Side-chain swaps in a minibinder against a pancreatic secretory trypsin inhibitor-like protein

The target was a pancreatic secretory trypsin inhibitor-like protein from Archosauria.

Target sequence: MKATVLFLLLSLALCCYQGNAETGGAAGRGTEATCGNYNLRKGCTKIFDPICGTDNLLYGNECLLCFQNLQRNTNVRIKNRGMC

Starting binder sequence: DMAAIKFLFLIIKLLREEIKKIVKEKKSSGHHKIKKIEKKAKKLFKELKKIKKELKKTMKELKSGGPPEEIKMSIIIIMIKLQMVAMDIMELQ

Co-folded model of the target and the binder:
Amino acid sequence: MKATVLFLLLSLALCCYQGNAETGGAAGRGTEATCGNYNLRKGCTKIFDPICGTDNLLYGNECLLCFQNLQRNTNVRIKNRGMC
Amino acid sequence: DMAAIKFLFLIIKLLREEIKKIVKEKKSSGHHKIKKIEKKAKKLFKELKKIKKELKKTMKELKSGGPPEEIKMSIIIIMIKLQMVAMDIMELQ
């Protein structure tokens, strides 16, 4: 099975396993991620530096939060750095 | 939680198989960068072995009635680590 499919399965599993994501997050809450610094077509770094999104989902790092926003056409912001 | 653990063992297996497939295909098609690809593949296999050990520990804790909140968090972290490995495998191609 291709790694792209496995990545998408893991992305879906993370969303479902952590519970329902909040729609759009709180108005004006959180810090906008700095996504312009990442080349998302090359992928994200391997550094585990967890970020809690305004959707209350845990992301492995800021780059992965940015990647999911691009892939899903969402605007999840940083609720806090570290675990939810 | 046991279903999530079983799913993740399957994902680890599938990720290992994909790495082996990519290395085999690159080796058969040429050798210009095969040493670099093999080095990256070895690192990914080591990471997957580490993650599998974490998953086995999490499964043992679940079976022994460990704290549900800690088990859930461990599973989420393992999912994230596997997601990052999957991204690294995509870059291998």
């Amino acid at each position: 099975m291709k790694a792209t499919v496995l990545f998408l399965l893991l992305s879906l599993a993370l969303c479902c396993y952590q519970g329902n994501a909040e729609t759009g997050g709180a108005a004006g809450r959180g810090t906008e991620a700095t996504c312009g610094n990442y080349n998302l077509r090359k992928g994200c770094t391997k550094i585990f530096d967890p970020i809690c999104g305004t959707d209350n989902l845990l992301y492995g790092n800021e780059c992965l939060l940015c990647f999911q926003n691009l892939q899903r056409n969402t605007n999840v912001r940083i609720k806090n750095r570290g675990m939810c | 939680d046991m279903a999530a653990i079983k799913f993740l063992f399957l994902i680890i297996k599938l990720l290992r198989e994909e790495i082996k497939k990519i290395v085999k295909e690159k080796k058969s098609s040429g050798h210009h960068k095969i040493k670099k690809i093999e080095k990256k593949a070895k690192k990914l296999f080591k990471e997957l072995k580490k993650i599998k050990k974490e998953l086995k520990k999490t499964m043992k804790e679940l079976k022994s009635g460990g704290p549900p909140e800690e088990i859930k968090m461990s599973i989420i972290i393992i999912m994230i680590k596997l997601q990052m490995v999957a991204m690294d495998i995509m870059e291998l191609q």

All structures here were generated by modelling, and all binding effects were predicted from them rather than measured.

The first mutant put valine in place of binder Thr58, which had no steady target contact, and glutamate in place of Gln83 on helix 3, which lay against target Phe7 and Leu10 and hydrogen-bonded to Ser11. The predicted verdict was neutral for binding, so the starting design remained the parent, the best design so far. Glu83 kept both hydrophobic neighbours but bonded to target Gln68 instead, perhaps an even trade.

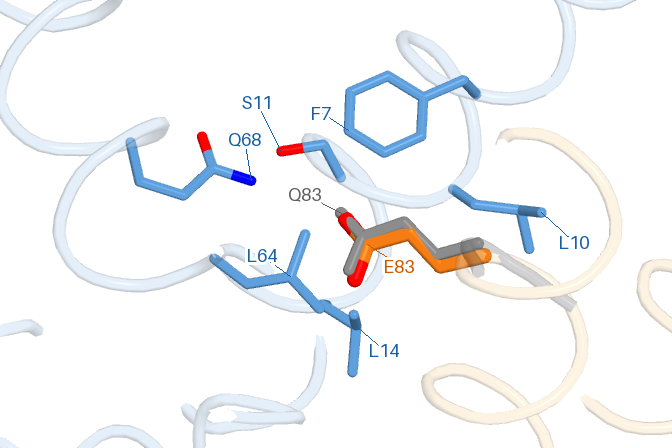
Glutamate (orange) in place of binder Gln83 (gray), with target Phe7, Leu10, Ser11 and Gln68 (blue). Only one of the repeated predictions is pictured each time, with dashes for its possible hydrogen bonds; the text goes by what most predictions agree on, which may be fewer bonds.

The next mutant put glutamate in place of both Ile80 and Asp88 on binder helix 3. Ile80 sat among target Leu14, Phe48, Leu58 and Gly60, while Asp88 touched target Lys46. The swaps made the modelled interaction weaker and were dropped. The binder could not be placed reliably, but pushing a charge into the greasy patch around position 80 was a likely cost.

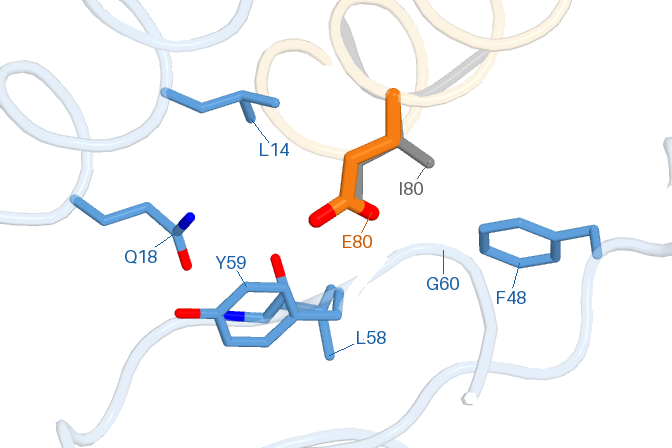
Glutamate in place of binder Ile80, overlaid on the parent's pose, with target Leu14, Phe48 and Leu58.

Alanine then went in place of binder Asp1, which hydrogen-bonded to target Tyr17, and methionine in place of binder Leu15, which rested on target Leu6 from helix 1. The pair did not appreciably alter the predicted association, and the parent stayed. Both new residues only grazed the target, and contacts with target Lys2, Gly43 and Gly60 lapsed, suggesting some slack in the interface.

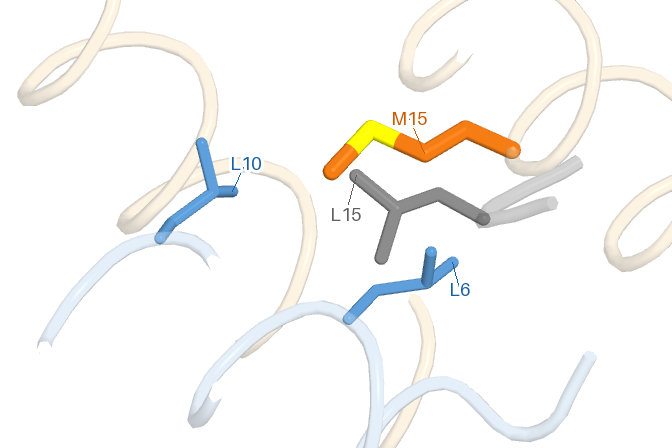
Methionine in place of binder Leu15, with target Leu6 and Leu10.

Another mutant carried aspartate in place of Leu15 and leucine in place of Glu18, helix 1 residues that touched target Leu6 and Lys2 respectively. It was computed to be destabilizing for binding and was discarded. Asp15 hardly reached target Leu6, and Leu18 lay against target Ala3 instead of Lys2. A charge beside a leucine, or the loss of an acid near a lysine, could have been responsible.

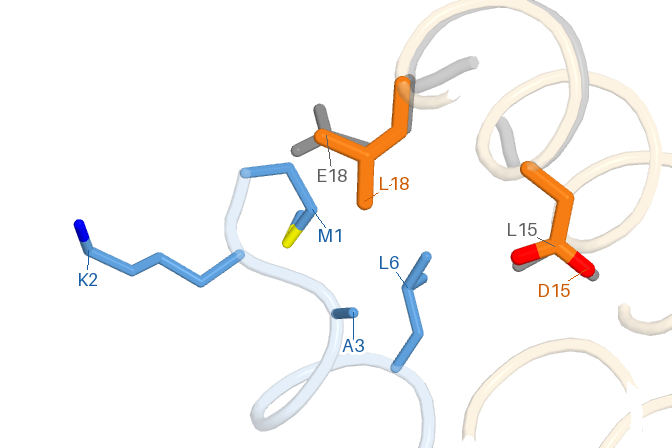
Leucine in place of binder Glu18 and aspartate in place of Leu15, with target Lys2, Ala3 and Leu6.

Tyrosine in place of binder Leu15, the neighbour of target Leu6, came with lysine in place of binder Glu91, which met target Lys42 near the end of helix 3. The predicted interaction was weaker, and the parent was kept. No trustworthy pose emerged, so repulsion between the two lysines remained only a plausible reason.

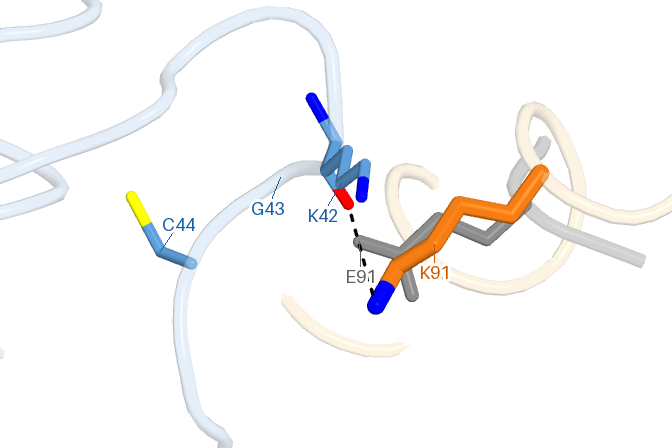
Lysine in place of binder Glu91, with target Lys42, Gly43 and Cys44.

Next came glutamate in place of binder Asp1, the partner of target Tyr17, and valine in place of binder Ile80, which touched target Leu14, Phe48, Leu58 and Gly60. The computed association was essentially unaltered, and neither swap was kept. Glu1 merely brushed Tyr17, while Val80 retained Leu14 and Phe48. The patch apparently tolerated a smaller side chain that stayed hydrophobic.

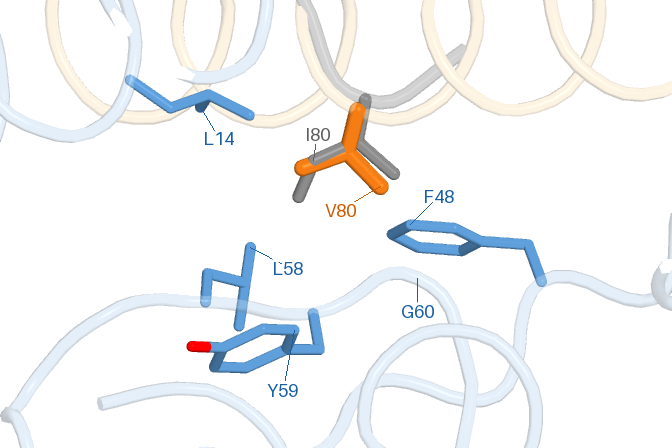
Valine in place of binder Ile80, with target Leu14, Phe48 and Leu58.

The following mutant put glutamate in place of binder Asp88 and phenylalanine in place of Glu91, which touched target Lys46 and Lys42 respectively. The predicted verdict was stabilizing for binding, and it became the parent. Glu88 stayed on target Lys46 and Phe91 spread across target Arg41, Lys42 and Gly43, although binder Ile80 lost target Gly60. Arginine and lysine have long carbon stems on which a ring can lie, a possible source of the gain, though neither swap was tested alone.

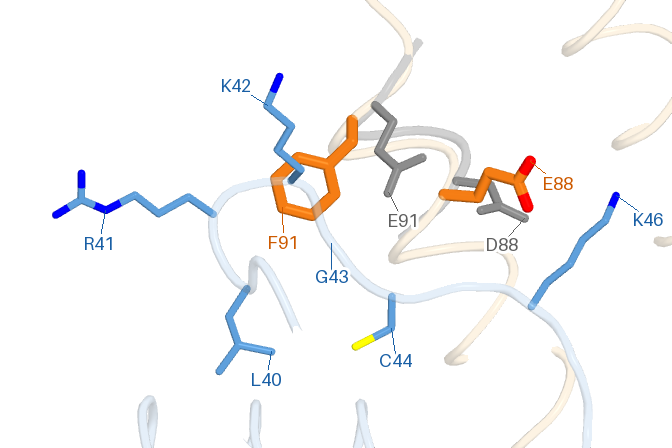
Phenylalanine in place of binder Glu91 and glutamate in place of Asp88, with target Arg41, Lys42, Gly43 and Lys46.

Serine in place of binder Ile75, which leaned on target Tyr17, was paired with glutamate in place of binder Gln83, which contacted target Phe7, Leu10 and Ser11. Together they strengthened the predicted association, and both were carried forward. Ser75 still touched Tyr17, whose backbone gained a hydrogen bond from binder Lys72. Glu83 added target Leu14 and, unlike in the first mutant, bonded to both Ser11 and Gln68. This fuller network may have helped, and it suggested that a swap's value depends on the surrounding sequence.

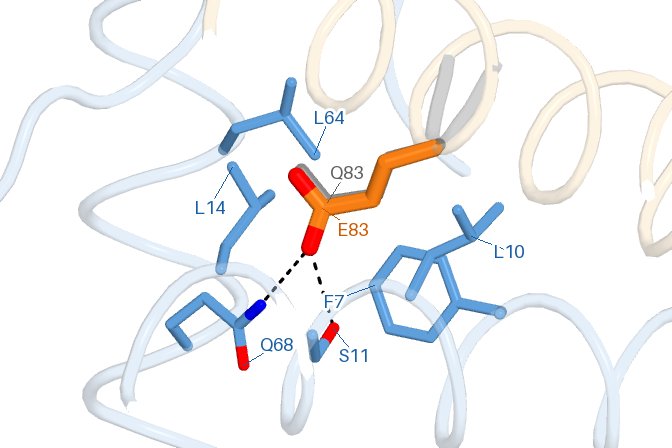
Glutamate in place of binder Gln83, with target Ser11, Leu14 and Gln68.

Glutamate then went in place of Lys43 on binder helix 2, which grazed target Lys46, and phenylalanine in place of binder Met84, which nestled among target Lys46, Ile47, Phe48, Gly60 and Leu64. The mutant was modelled as destabilizing for binding and set aside. Phe84 traded Ile47 and Phe48 for target Thr45 and Asn61, while binder Ile77 and Glu83 lost hydrophobic contacts. The rigid ring probably fitted less well than flexible methionine.

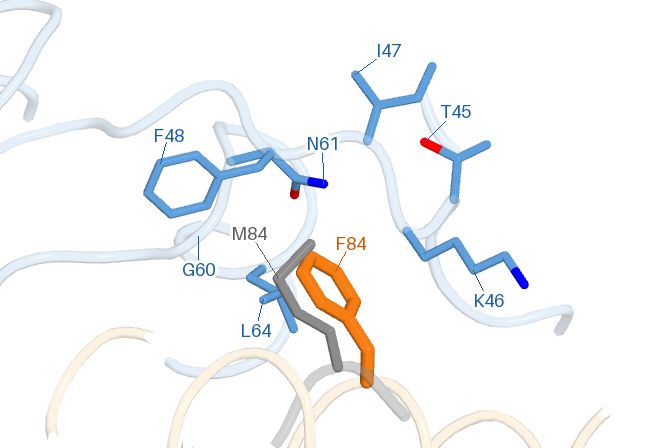
Phenylalanine in place of binder Met84, with target Thr45, Ile47, Phe48 and Asn61.

Aspartate in place of binder Glu18, now touching target Lys2 and Ala3, accompanied tryptophan in place of binder Phe91, which covered target Arg41 to Gly43. These made the computed interaction weaker and were not kept. Asp18 stayed on Lys2 and hydrogen-bonded to the Ala3 backbone, Trp91 kept the same partners, and binder Glu83 lost target Leu14. Such modest changes did not clearly explain the result.

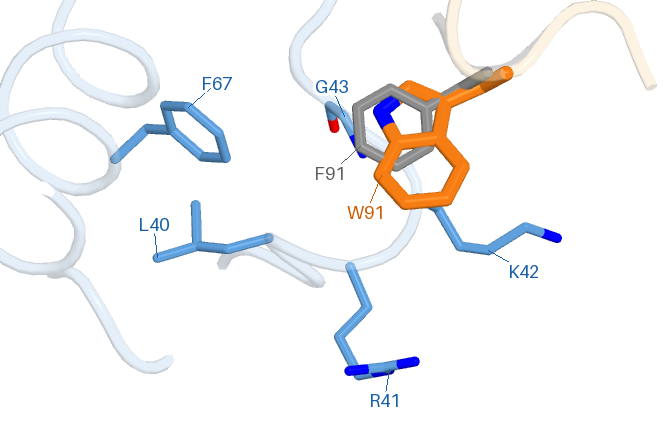
Tryptophan in place of binder Phe91, with target Arg41, Lys42 and Gly43.

The next mutant had leucine in place of binder Glu18, beside target Lys2 and Ala3, and proline in place of Leu44 on binder helix 2, which had no lasting target contact. This weakened the predicted association, leaving the parent unchanged. Leu18 kept only Ala3 and binder Leu14 lost target Met1, though binder Glu88 gained a salt bridge to target Lys46, which Pro44 grazed. Removing the acid may have hurt, as may proline's tendency to break helices.

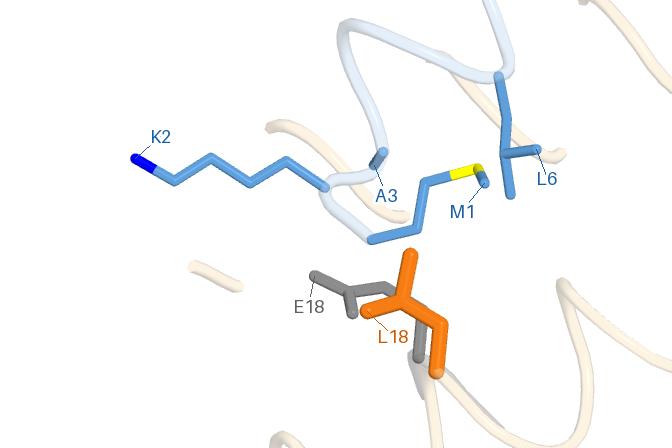
Leucine in place of binder Glu18, with target Met1, Lys2 and Ala3.

The binder next received tyrosine in place of Phe7, leucine in place of Ile11, tyrosine in place of Lys72 and serine in place of Ala86. The old residues touched target Ala13, Leu10, Tyr17 and Phe7 respectively. The computed verdict was destabilizing for binding, and all were dropped. Tyr7 only skimmed the target, Leu11 kept its contact, Tyr72 lacked the backbone hydrogen bond to Tyr17, and Ser86 set a polar group against target Leu6 and Phe7. Several of these changes could have contributed.

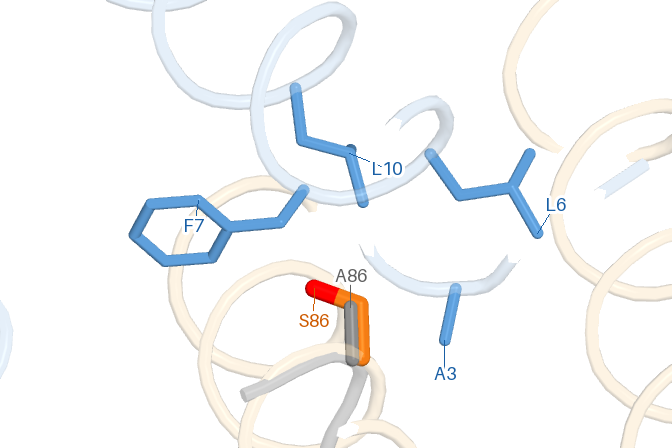
Serine in place of binder Ala86, with target Ala3, Leu6, Phe7 and Leu10.

Phenylalanine was tried in place of binder Glu18, the neighbour of target Lys2 and Ala3, with valine in place of binder Leu44, off the interface. The predicted interaction became far weaker, and the mutant was rejected. Phe18 kept both neighbours, but contacts elsewhere with target Met1 and Ala13 vanished as others formed with Leu9 and Lys46. Losing the negative charge near Lys2 may have mattered, though the contacts hardly explained so large a drop.

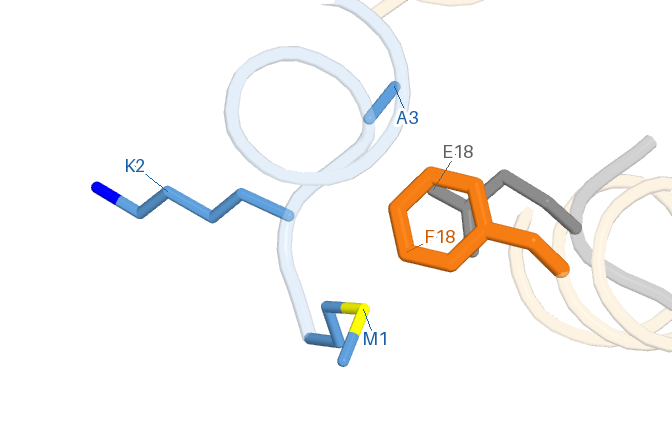
Phenylalanine in place of binder Glu18, with target Met1, Lys2 and Ala3.

Valine in place of binder Leu44 was then combined with methionine in place of binder Asp1, which hydrogen-bonded to target Tyr17. This pair strengthened the modelled association and gave a new parent. The methionine scarcely reached Tyr17 and Val44 made no steady contact, but binder Phe91 gained target Phe67, so any benefit seemed indirect. Since Val44 was tolerated here, Phe18 became the likelier cause of the preceding drop.

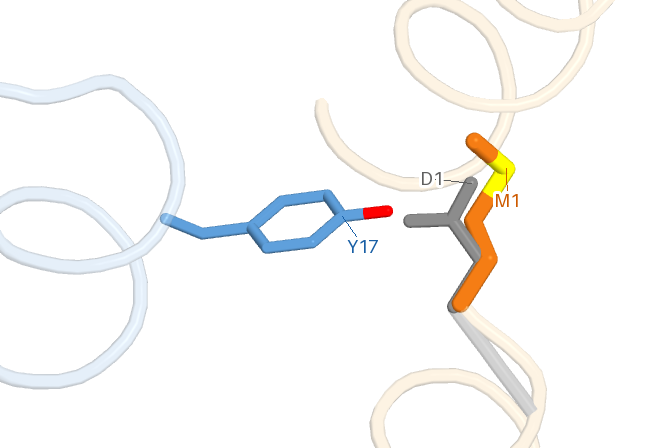
Methionine in place of binder Asp1, with target Tyr17.

Another mutant gave the binder threonine in place of Leu15, valine in place of Ile22, histidine in place of Leu62 and arginine in place of Lys72. Leu15 touched target Leu6, Lys72 bonded to the backbone of target Tyr17, and the others had no steady partner. It was predicted to be stabilizing for binding and became the parent. Thr15 barely reached Leu6, and Val22 and His62 stayed off the interface. Arg72 bonded to the backbones of both target Tyr17 and Gln18, and binder Glu18 to that of target Ala3. Arginine's ability to bridge neighbouring carbonyls offered a likely reason, although no mutant isolated it.

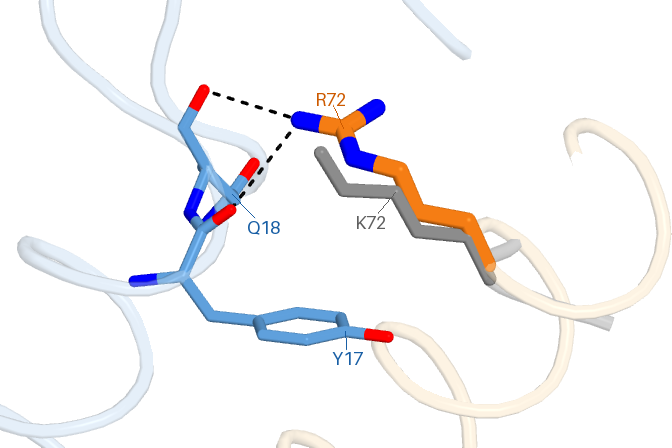
Arginine in place of binder Lys72, with target Tyr17 and Gln18.

Methionine went in place of binder Ile11, which rested on target Leu10, and lysine in place of Ser74 on helix 3, which lacked a steady contact. The expected interaction was neither stronger nor weaker, so the parent stood. Met11 reached target Leu6 and Leu9 as well as Leu10, but the cost of ordering a flexible side chain may have offset the wider contact.

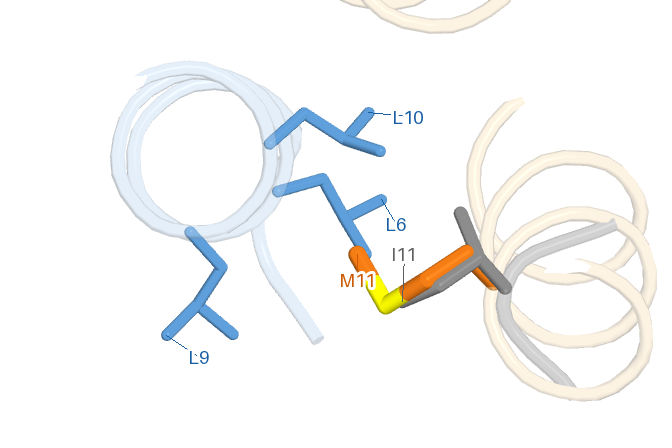
Methionine in place of binder Ile11, with target Leu6, Leu9 and Leu10.

Alanine in place of Ser28 on binder helix 1 came with methionine in place of Glu61 on helix 2. Neither old residue steadily touched the target. The swaps greatly weakened the predicted association and were discarded. Neither new residue engaged the target, and binder Phe91 lost target Phe67, which seemed too little to explain the fall. An effect on the binder's own fold was possible.

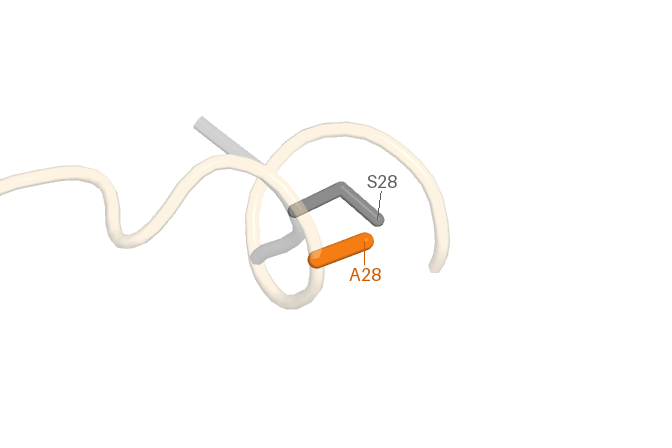
Alanine in place of binder Ser28, with no target residue near enough to draw.

Methionine was also put in place of both binder Ile11, beside target Leu10, and binder Glu61, off the interface. The predicted verdict was strongly destabilizing for binding, and the parent was retained. The complex could not be modelled with confidence. Met11 had been tolerated earlier, whereas both mutants with Met61 fared far worse, pointing to Glu61 as an indirect support.

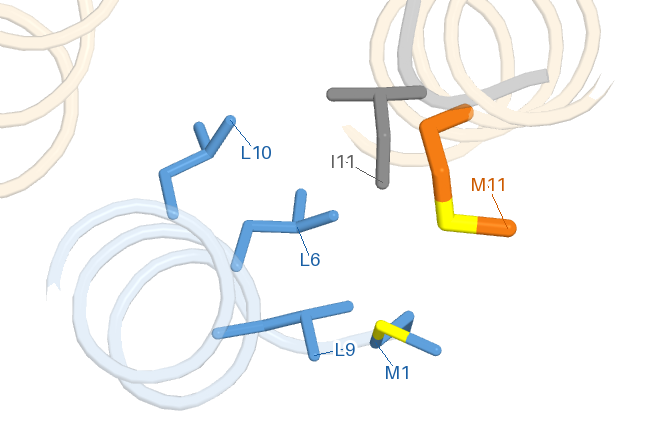
Methionine in place of binder Ile11, overlaid on the parent's pose, with target Leu6, Leu9 and Leu10.

The best design overall was therefore the parent that introduced Arg72, with a confidently modelled interface and predicted binding far better than at the start. It had accumulated Met1, Thr15, Val22, Val44, His62, Arg72, Ser75, Glu83, Glu88 and Phe91.

Final binder sequence: MMAAIKFLFLIIKLTREEIKKVVKEKKSSGHHKIKKIEKKAKKVFKELKKIKKELKKTMKEHKSGGPPEEIRMSSIIIMIKLEMVAMEIMFLQ

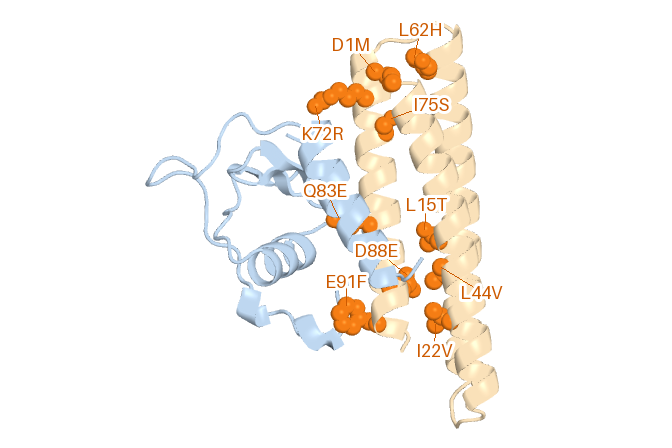
The final complex, with the target pale blue, the binder pale orange and side chains that differ from the start as orange spheres.

The predictions favored an interface carried by binder helix 3, with a hydrophobic middle. That meant an aliphatic residue at position 80 against target Leu14 and Phe48, and flexible methionine at 84 against target Ile47, Phe48 and Leu64. Binder Ile76, Ile77, Met79, Met87 and Met90 extended this surface but were never varied. Around it, the favored designs had arginine at 72 for the backbone of target Tyr17 and Gln18, glutamate at 83 for target Ser11 and Gln68, glutamate at 88 for a salt bridge to target Lys46, and phenylalanine at 91 over target Arg41 to Gly43 and Phe67. On helix 1, they kept hydrophobic residues at 7 and 11 against target Leu9, Leu10 and Ala13, and glutamate at 18 beside target Lys2 and Ala3.

The predictions disfavored binders with a charge at 80, phenylalanine at 84, lysine or tryptophan at 91, aspartate or tyrosine at 15, proline at 44, methionine at 61, or any tested replacement of Glu18. Because swaps always came in groups, each of these preferences remained an inference.